# Side-chain changes in a minibinder against a VapC toxin

The target is a bacterial VapC family toxin from a type II toxin-antitoxin system. Its binding site is a largely helical surface where aromatic and aliphatic side chains lie among polar groups. All structures and outcomes here are computed predictions, untested by experiment.

Target sequence: MRYLIDTNVICETIKTTPNVKVINWFNNIDNNSLYISVLTIGEIQKGLEKTTDIDRKEKISTWLDHDLLPWFDNRILDINRLIAIKWGEISSKSKTKPVTDSLIAATALHHNLVLVTRNIQDFDYSNLEIINPFL

Starting minibinder, 69 residues: MSMKEEIRELLSKVKEDRDEVIRELKEVMERYGREEFRRVRQEVLKEIRKSNDPNFVWYAIMNLQVTIN

In silico complex, binder last:
């Protein structure tokens, strides 16, 4: 089983006290089955730009550059032509979804990945497999 | 034991006792210096990623790295 981890789940893992159910989920999965979207990198960077705590910003920026990106390497999934086509297909059936959510869904559908997210209600797309590790 | 072997062994224990691993890794970093520690740690993380060894849990490593960073 291969998993696309959304930004909220990634960010949970670096909290001082992560949710214990999320911890237990990660304890029981294969580390090399984990994938992230380039959009997750963008969302983390967006959060960093809004951060006013300089020490926290530097810690997370360093962690992103030296730990997260090198770990995922070729498991960082780009938004390519095929995912763009998938996105067009699923977006024609959904009227008001944020673009980033529908692109994440398209990425998971294209690669046959299980989407791992806190917000399963945001991802009402046909054939998309979703789990919420917070539960 | 080399710094590399010491870091790898400590990272394999983070799931079991995070606070002790943090303490010991900080001692390694002080002994060898921050830049050399980071360089060797990156080599270790690369090897851990390739090995797919279940003793190394991704979230625990990521959580620890942001703390020690």
């Amino acid at each position: 089983m291969r998993y696309l981890i959304d930004t909220n789940v990634i960010c949970e893992t670096i909290k001082t006290t992560p949710n214990v159910k999320v911890i237990n989920w990660f304890n029981n999965i294969d580390n090399n089955s984990l994938y992230i979207s380039v959009l997750t990198i963008g969302e983390i960077q967006k959060g960093l730009e809004k951060t006013t705590d300089i020490d926290r910003k530097e810690k997370i920026s360093t962690w992103l550059d030296h730990d997260l990106l090198p770990w995922f390497d070729n498991r960082i999934l780009d938004i390519n032509r095929l995912i763009a086509i998938k996105w067009g297909e699923i977006s024609s059936k959904s009227k008001t979804k944020p673009v980033t959510d529908s692109l994440i869904a398209a990425t998971a559908l294209h690669h046959n990945l299980v989407l791992v997210t806190r917000n399963i209600q945001d991802f009402d797309y046909s054939n998309l497999e979703i789990i919420n590790p917070f539960l | 034991m080399s710094m590399k072997e010491e870091i790898r062994e400590l990272l394999s224990k983070v799931k079991e006792d995070r606070d002790e691993v943090i303490r010991e890794l900080k001692e390694v970093m002080e002994r060898y210096g921050r830049e050399e520690f980071r360089r060797v740690r990156q080599e270790v993380l690369k090897e851990i990623r390739k090995s797919n060894d279940p003793n190394f849990v991704w979230y625990a490593i990521m959580n620890l790295q942001v703390t020690i960073n």

Each variant makes one change to the parent, the best design so far. A change is carried forward only where stated.

## Helix 3 and the approach to helix 4

V57N changes a binder loop valine that grazes target F26, N27 and N31. Taken on its own, it appears neutral for predicted binding. The asparagine hydrogen-bonds to target N27 and the F26 backbone, but these bonds may only repay the cost of shedding water.

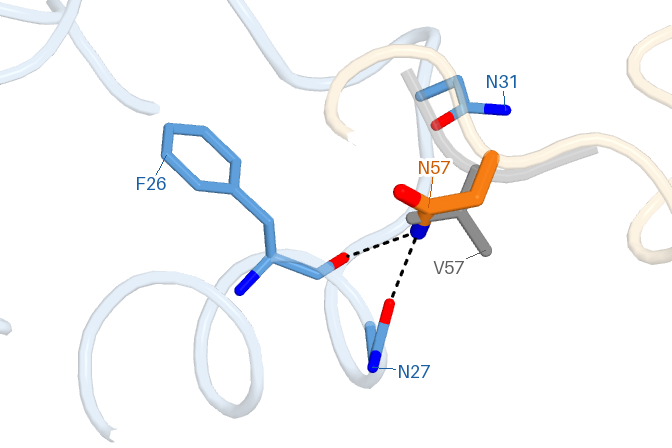
V57N beside target F26, N27 and N31, with the old side chain gray, the new one orange and target residues blue. Dashes in these pictures mark polar contacts in a single prediction; only those that persist from model to model count as bonds in the text.

R49Y replaces a helix 3 arginine that rests on target W71, hydrogen-bonds to N74 and the backbone of W71 and F72, and lies near the like-charged R75. Relative to the parent, it weakens the predicted association. The variant has no reliable pose, so contacts cannot explain the loss.

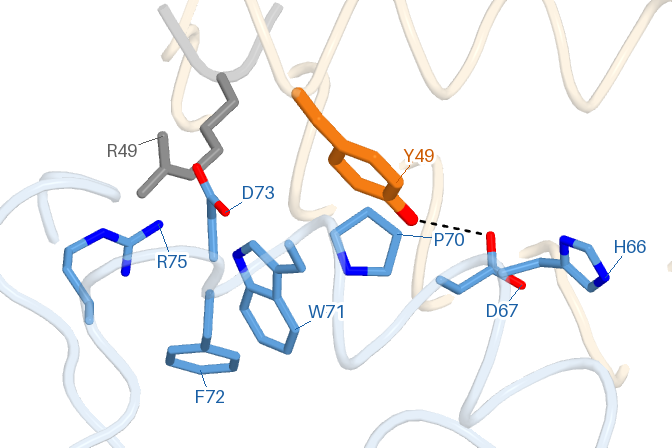
R49Y with target D67, P70, W71, F72 and R75.

W58F alters a helix 4 tryptophan seated against target I10, T13, F26, N31, L34, W71 and F72. The binder bearing it is predicted to stick better than the parent, and the change is carried forward. Phenylalanine keeps the backbone hydrogen bond to target N31 and most of the packing, and adds L68, suggesting that the smaller ring fits this hydrophobic pocket better. Binder R49 also shifts, hydrogen-bonding to the backbone of target P70 instead of W71 and F72.

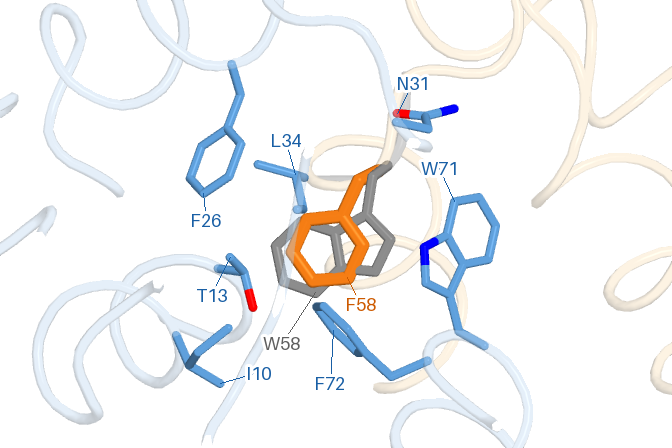
W58F among target I10, F26, L34, W71 and F72.

K50H changes a helix 3 lysine in marginal contact with target N32. The variant brings no predicted gain or loss. Histidine hydrogen-bonds to that asparagine through both backbone and side chain, probably adding little where water can compete.

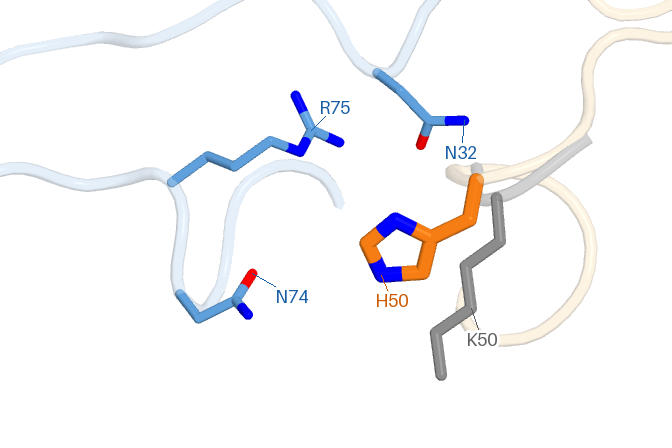
K50H near target N32, N74 and R75.

## Helices 3 and 4 around target D67 and W71

Q65H replaces a helix 4 glutamine that lies against target D67 and hydrogen-bonds to it. In the model, the change appears to compromise binding. Histidine instead touches target I14 and bonds to its backbone, while binder M62 and V66 each lose an interaction with target W63. Giving up D67 and unsettling the helix may account for the loss.

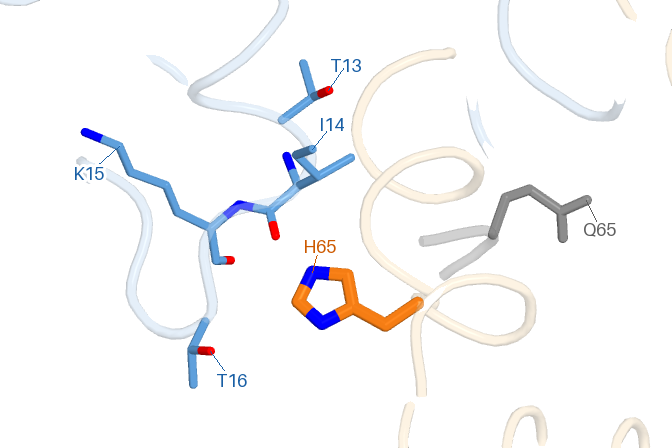
Q65H near target T13, I14, K15 and T16, with the old binder laid onto the new pose.

R49Y is now made in the parent carrying F58, where the arginine touches target W71, forms a salt bridge with D73 and hydrogen-bonds to the P70 backbone. In this variant, the binder's predicted hold is far stronger, and it becomes the parent. Tyrosine lies against target D67, P70 and W71 and hydrogen-bonds to D67, while binder N52 gains contact with target N32. Only W58F separates this variant from the earlier R49Y, so the benefit depends on position 58. The smaller ring there may seat the binder in a way that accommodates tyrosine.

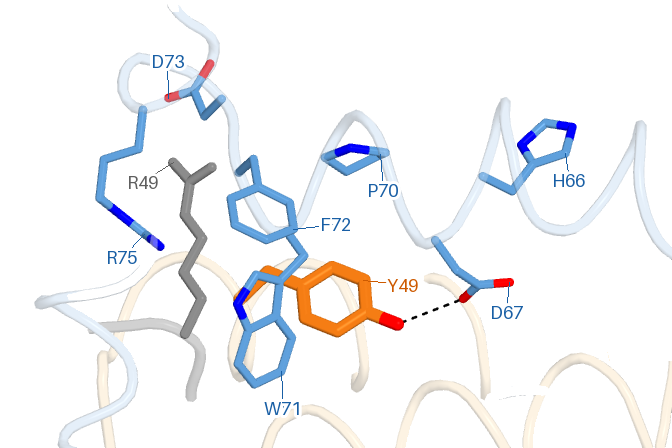
R49Y with target D67, P70, W71 and D73.

F58I removes the binder ring that contacts target I10, T13, F26, L34, L68, W71 and F72. By itself, the change appears to strongly disfavor binding in the model. No dependable pose emerges, but a smaller, branched side chain plausibly underfills a pocket that accepts both aromatic residues.

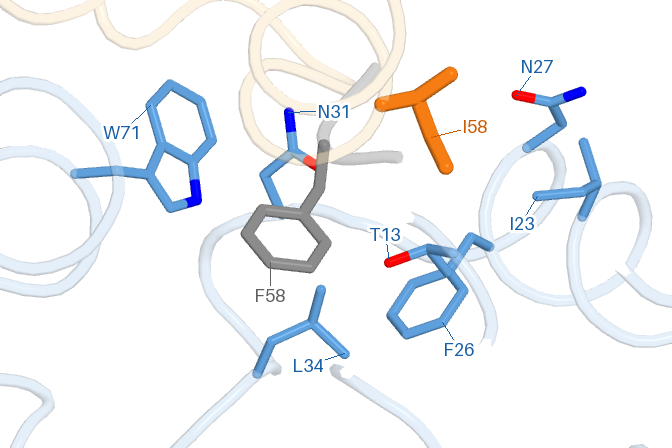
F58I among target T13, I23, F26, L34 and W71.

## Helix 4, the C-terminus and helix 1

N69F changes the binder's terminal residue, which rests on target T62. Compared with the parent, it greatly weakens the computed association. Phenylalanine leaves target T62 and only brushes K59, probably leaving a hydrophobic ring exposed, although this small shift hardly explains so large a loss.

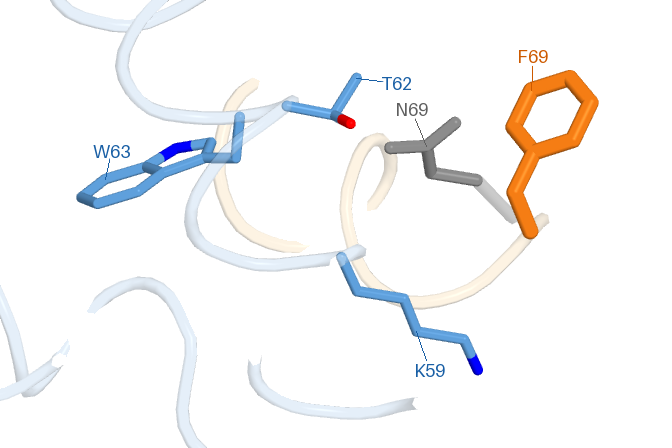
N69F near target K59, T62 and W63.

M62N replaces a helix 4 methionine nestled against target W63, D67, L68 and W71. This binder is expected to stick far worse than the parent. Asparagine retains only target W63, to which it hydrogen-bonds, and binder Y49 loses target D67 and P70. A short polar side chain apparently cannot replace methionine's nonpolar reach.

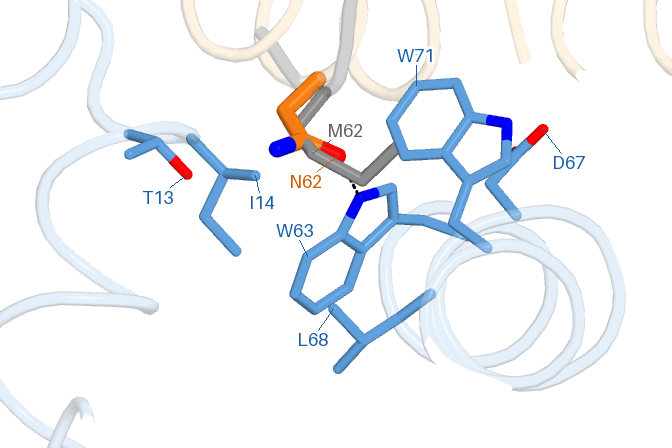
M62N with target W63, D67, L68 and W71.

K13R changes a helix 1 lysine that has no persistent contact with the target. The variant is predicted to bind about as well as the parent. Arginine likewise finds no lasting partner, as seems reasonable for a charge-preserving change away from the interface.

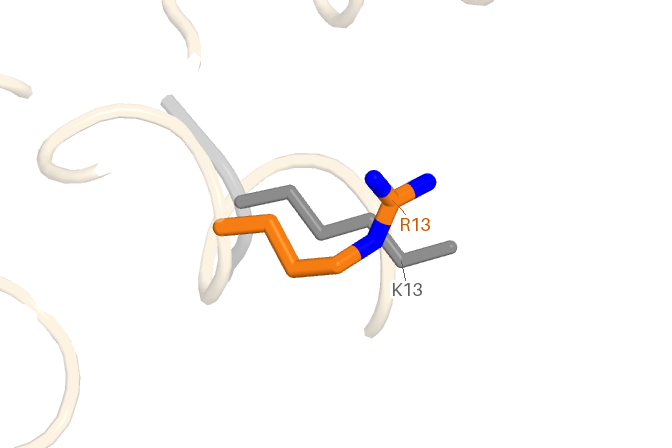
K13R, with no target residue close enough to be drawn.

N63R replaces a helix 4 asparagine that hydrogen-bonds to the backbone of target T13 and K15. By the calculation, the change appears to impair binding. Arginine instead reaches target P18 and the T16 backbone, suggesting that it is too long to reproduce the original bonds.

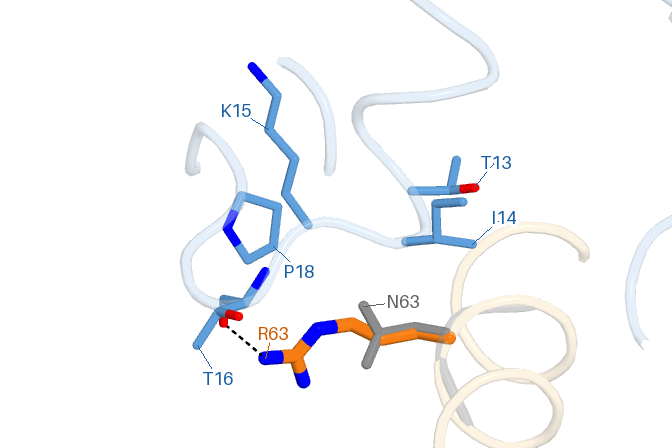
N63R beside target T13, K15, T16 and P18.

N63M puts methionine in place of the same asparagine, the partner of the target T13 and K15 backbone. Here the binder's modelled hold is far weaker. Its placement is uncertain, but the likely cause is that methionine lacks the amide that makes those hydrogen bonds.

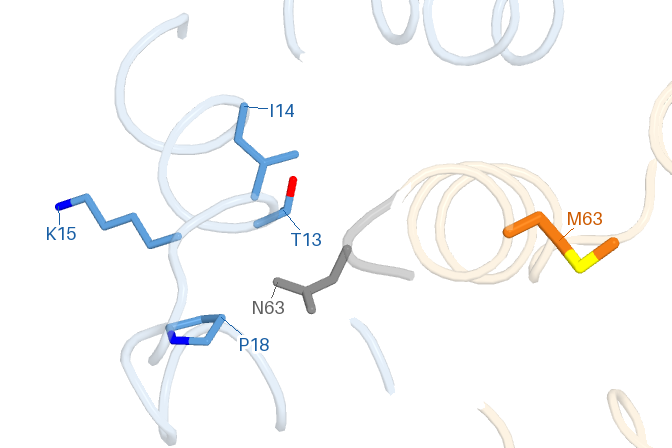
N63M near target T13, I14, K15 and P18, with the variant laid onto the parent's pose.

N69M exchanges the terminal asparagine lying against target T62 for methionine. Taken alone, it is predicted to disfavor binding. Like phenylalanine, methionine loses target T62 and merely skims K59, so the added hydrophobic surface seems to find nowhere to settle.

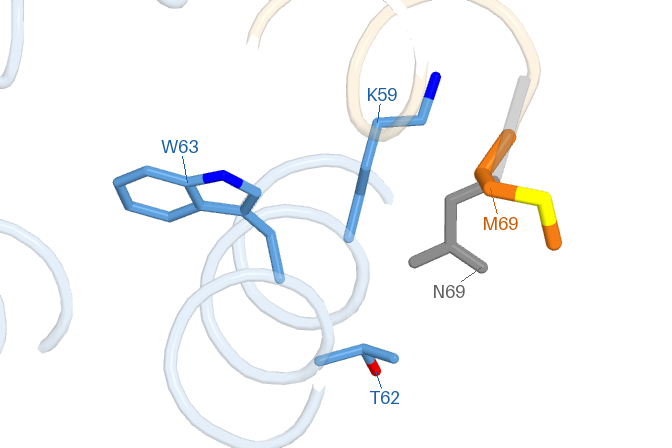
N69M near target K59, T62 and W63.

M62K introduces lysine where the binder's methionine meets target W63, D67, L68 and W71. Relative to the parent, it sharply weakens the predicted association. The binder cannot be placed with confidence. As with asparagine, a polar group probably suits this mostly hydrophobic patch poorly, even with the opposite charge of target D67 nearby.

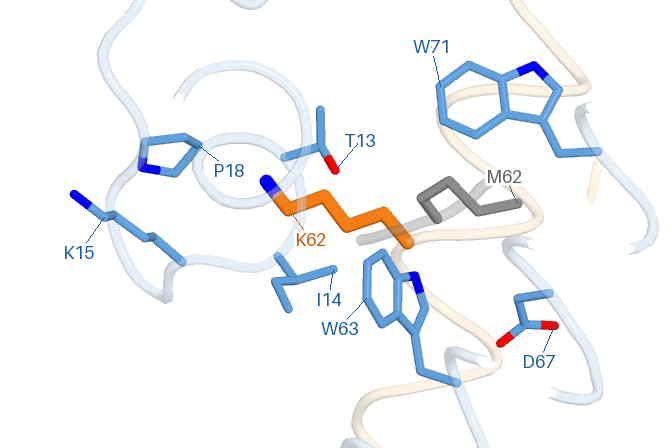
M62K with target I14, W63, D67 and W71.

N63L substitutes leucine for the asparagine bonded to the backbone of target T13 and K15. The binder bearing it is predicted to stick far worse than the parent. No trustworthy pose results. Because leucine is close to asparagine in size, the loss points to hydrogen bonding, which would also explain why arginine costs less than either nonpolar replacement.

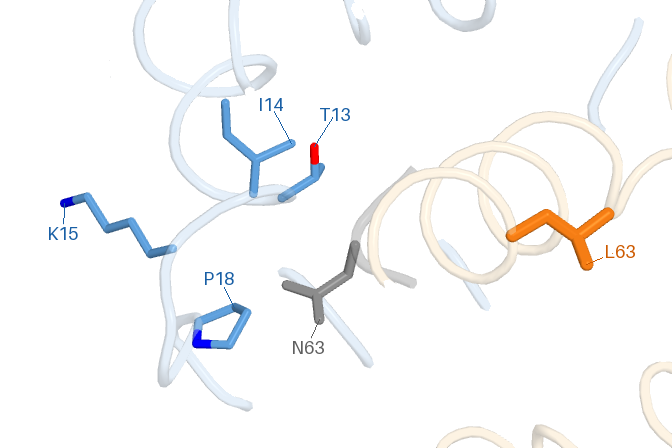
N63L near target T13, I14, K15 and P18, with the variant laid onto the parent's pose.

N69K places lysine at the binder's terminus, where asparagine touches target T62. The variant is predicted to bind worse and is dropped. Lysine makes no sustained contact with the target. Each larger replacement here loses target T62, which suggests that the compact asparagine fits better.

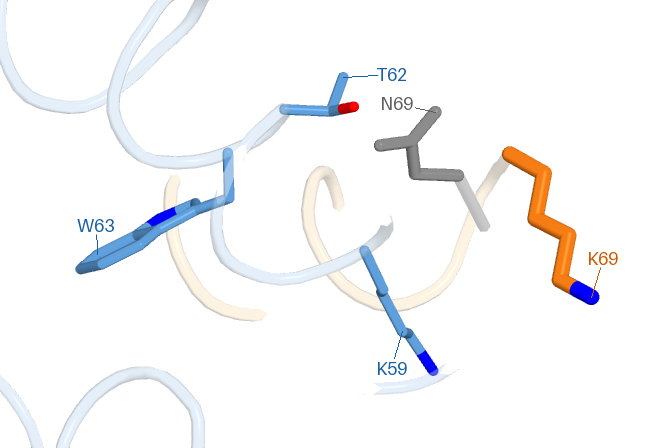
N69K near target K59, T62 and W63.

Q65Y replaces the helix 4 glutamine that touches and hydrogen-bonds to target D67. In this variant, the binder's predicted hold is much weaker. Tyrosine spreads across target K59, T62, W63 and D67 and bonds to the K59 backbone, but neither it nor binder Y49 hydrogen-bonds to target D67. As with histidine, a ring here seems to trade a useful polar interaction for less valuable contacts.

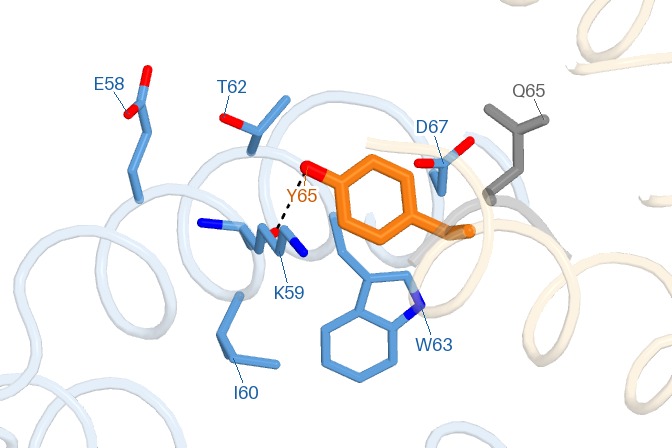
Q65Y with target K59, T62, W63 and D67.

## The whole interface

The best design combines W58F and R49Y. It is predicted to bind far better than the starting binder, and its interface is modelled with confidence.

Final sequence: MSMKEEIRELLSKVKEDRDEVIRELKEVMERYGREEFRRVRQEVLKEIYKSNDPNFVFYAIMNLQVTIN

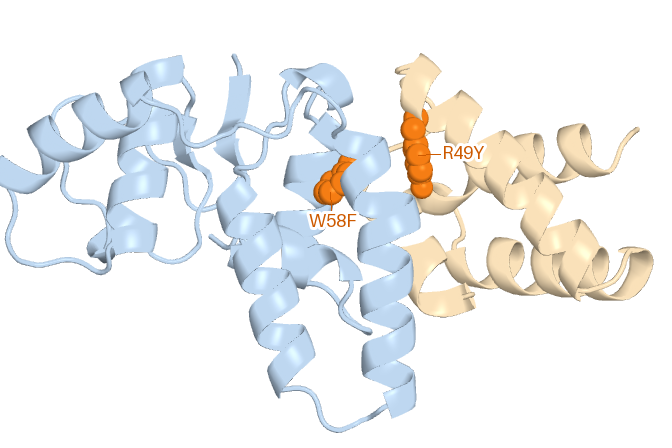
The final complex, with the target pale blue, the binder pale orange and the side chains changed by R49Y and W58F as orange spheres.

The predictions favor a hydrophobic center on binder helix 4. Phenylalanine at position 58 suits the pocket lined by target I10, F26, L34, L68, W71 and F72 better than tryptophan or isoleucine. Methionine at 62 supplies flexible nonpolar packing against target W63, L68 and W71. On helix 3, tyrosine at 49 joins ring packing to a hydrogen bond with target D67, and is favored alongside binder F58 but not W58. Binder N52, F56, Y59, I61 and V66 also contact the target, though their preferences are untested.

Around this center, the predictions favor the binder's existing amides: N63 for the backbone of target T13 and K15, Q65 for target D67, and N69 beside target T62. They disfavor polar or charged residues at binder position 62, long or nonpolar ones at 63, rings at 65 and larger side chains at 69. Extra hydrogen bonds at 50 and 57 bring no predicted benefit, so added contacts alone are a poor guide to a better design.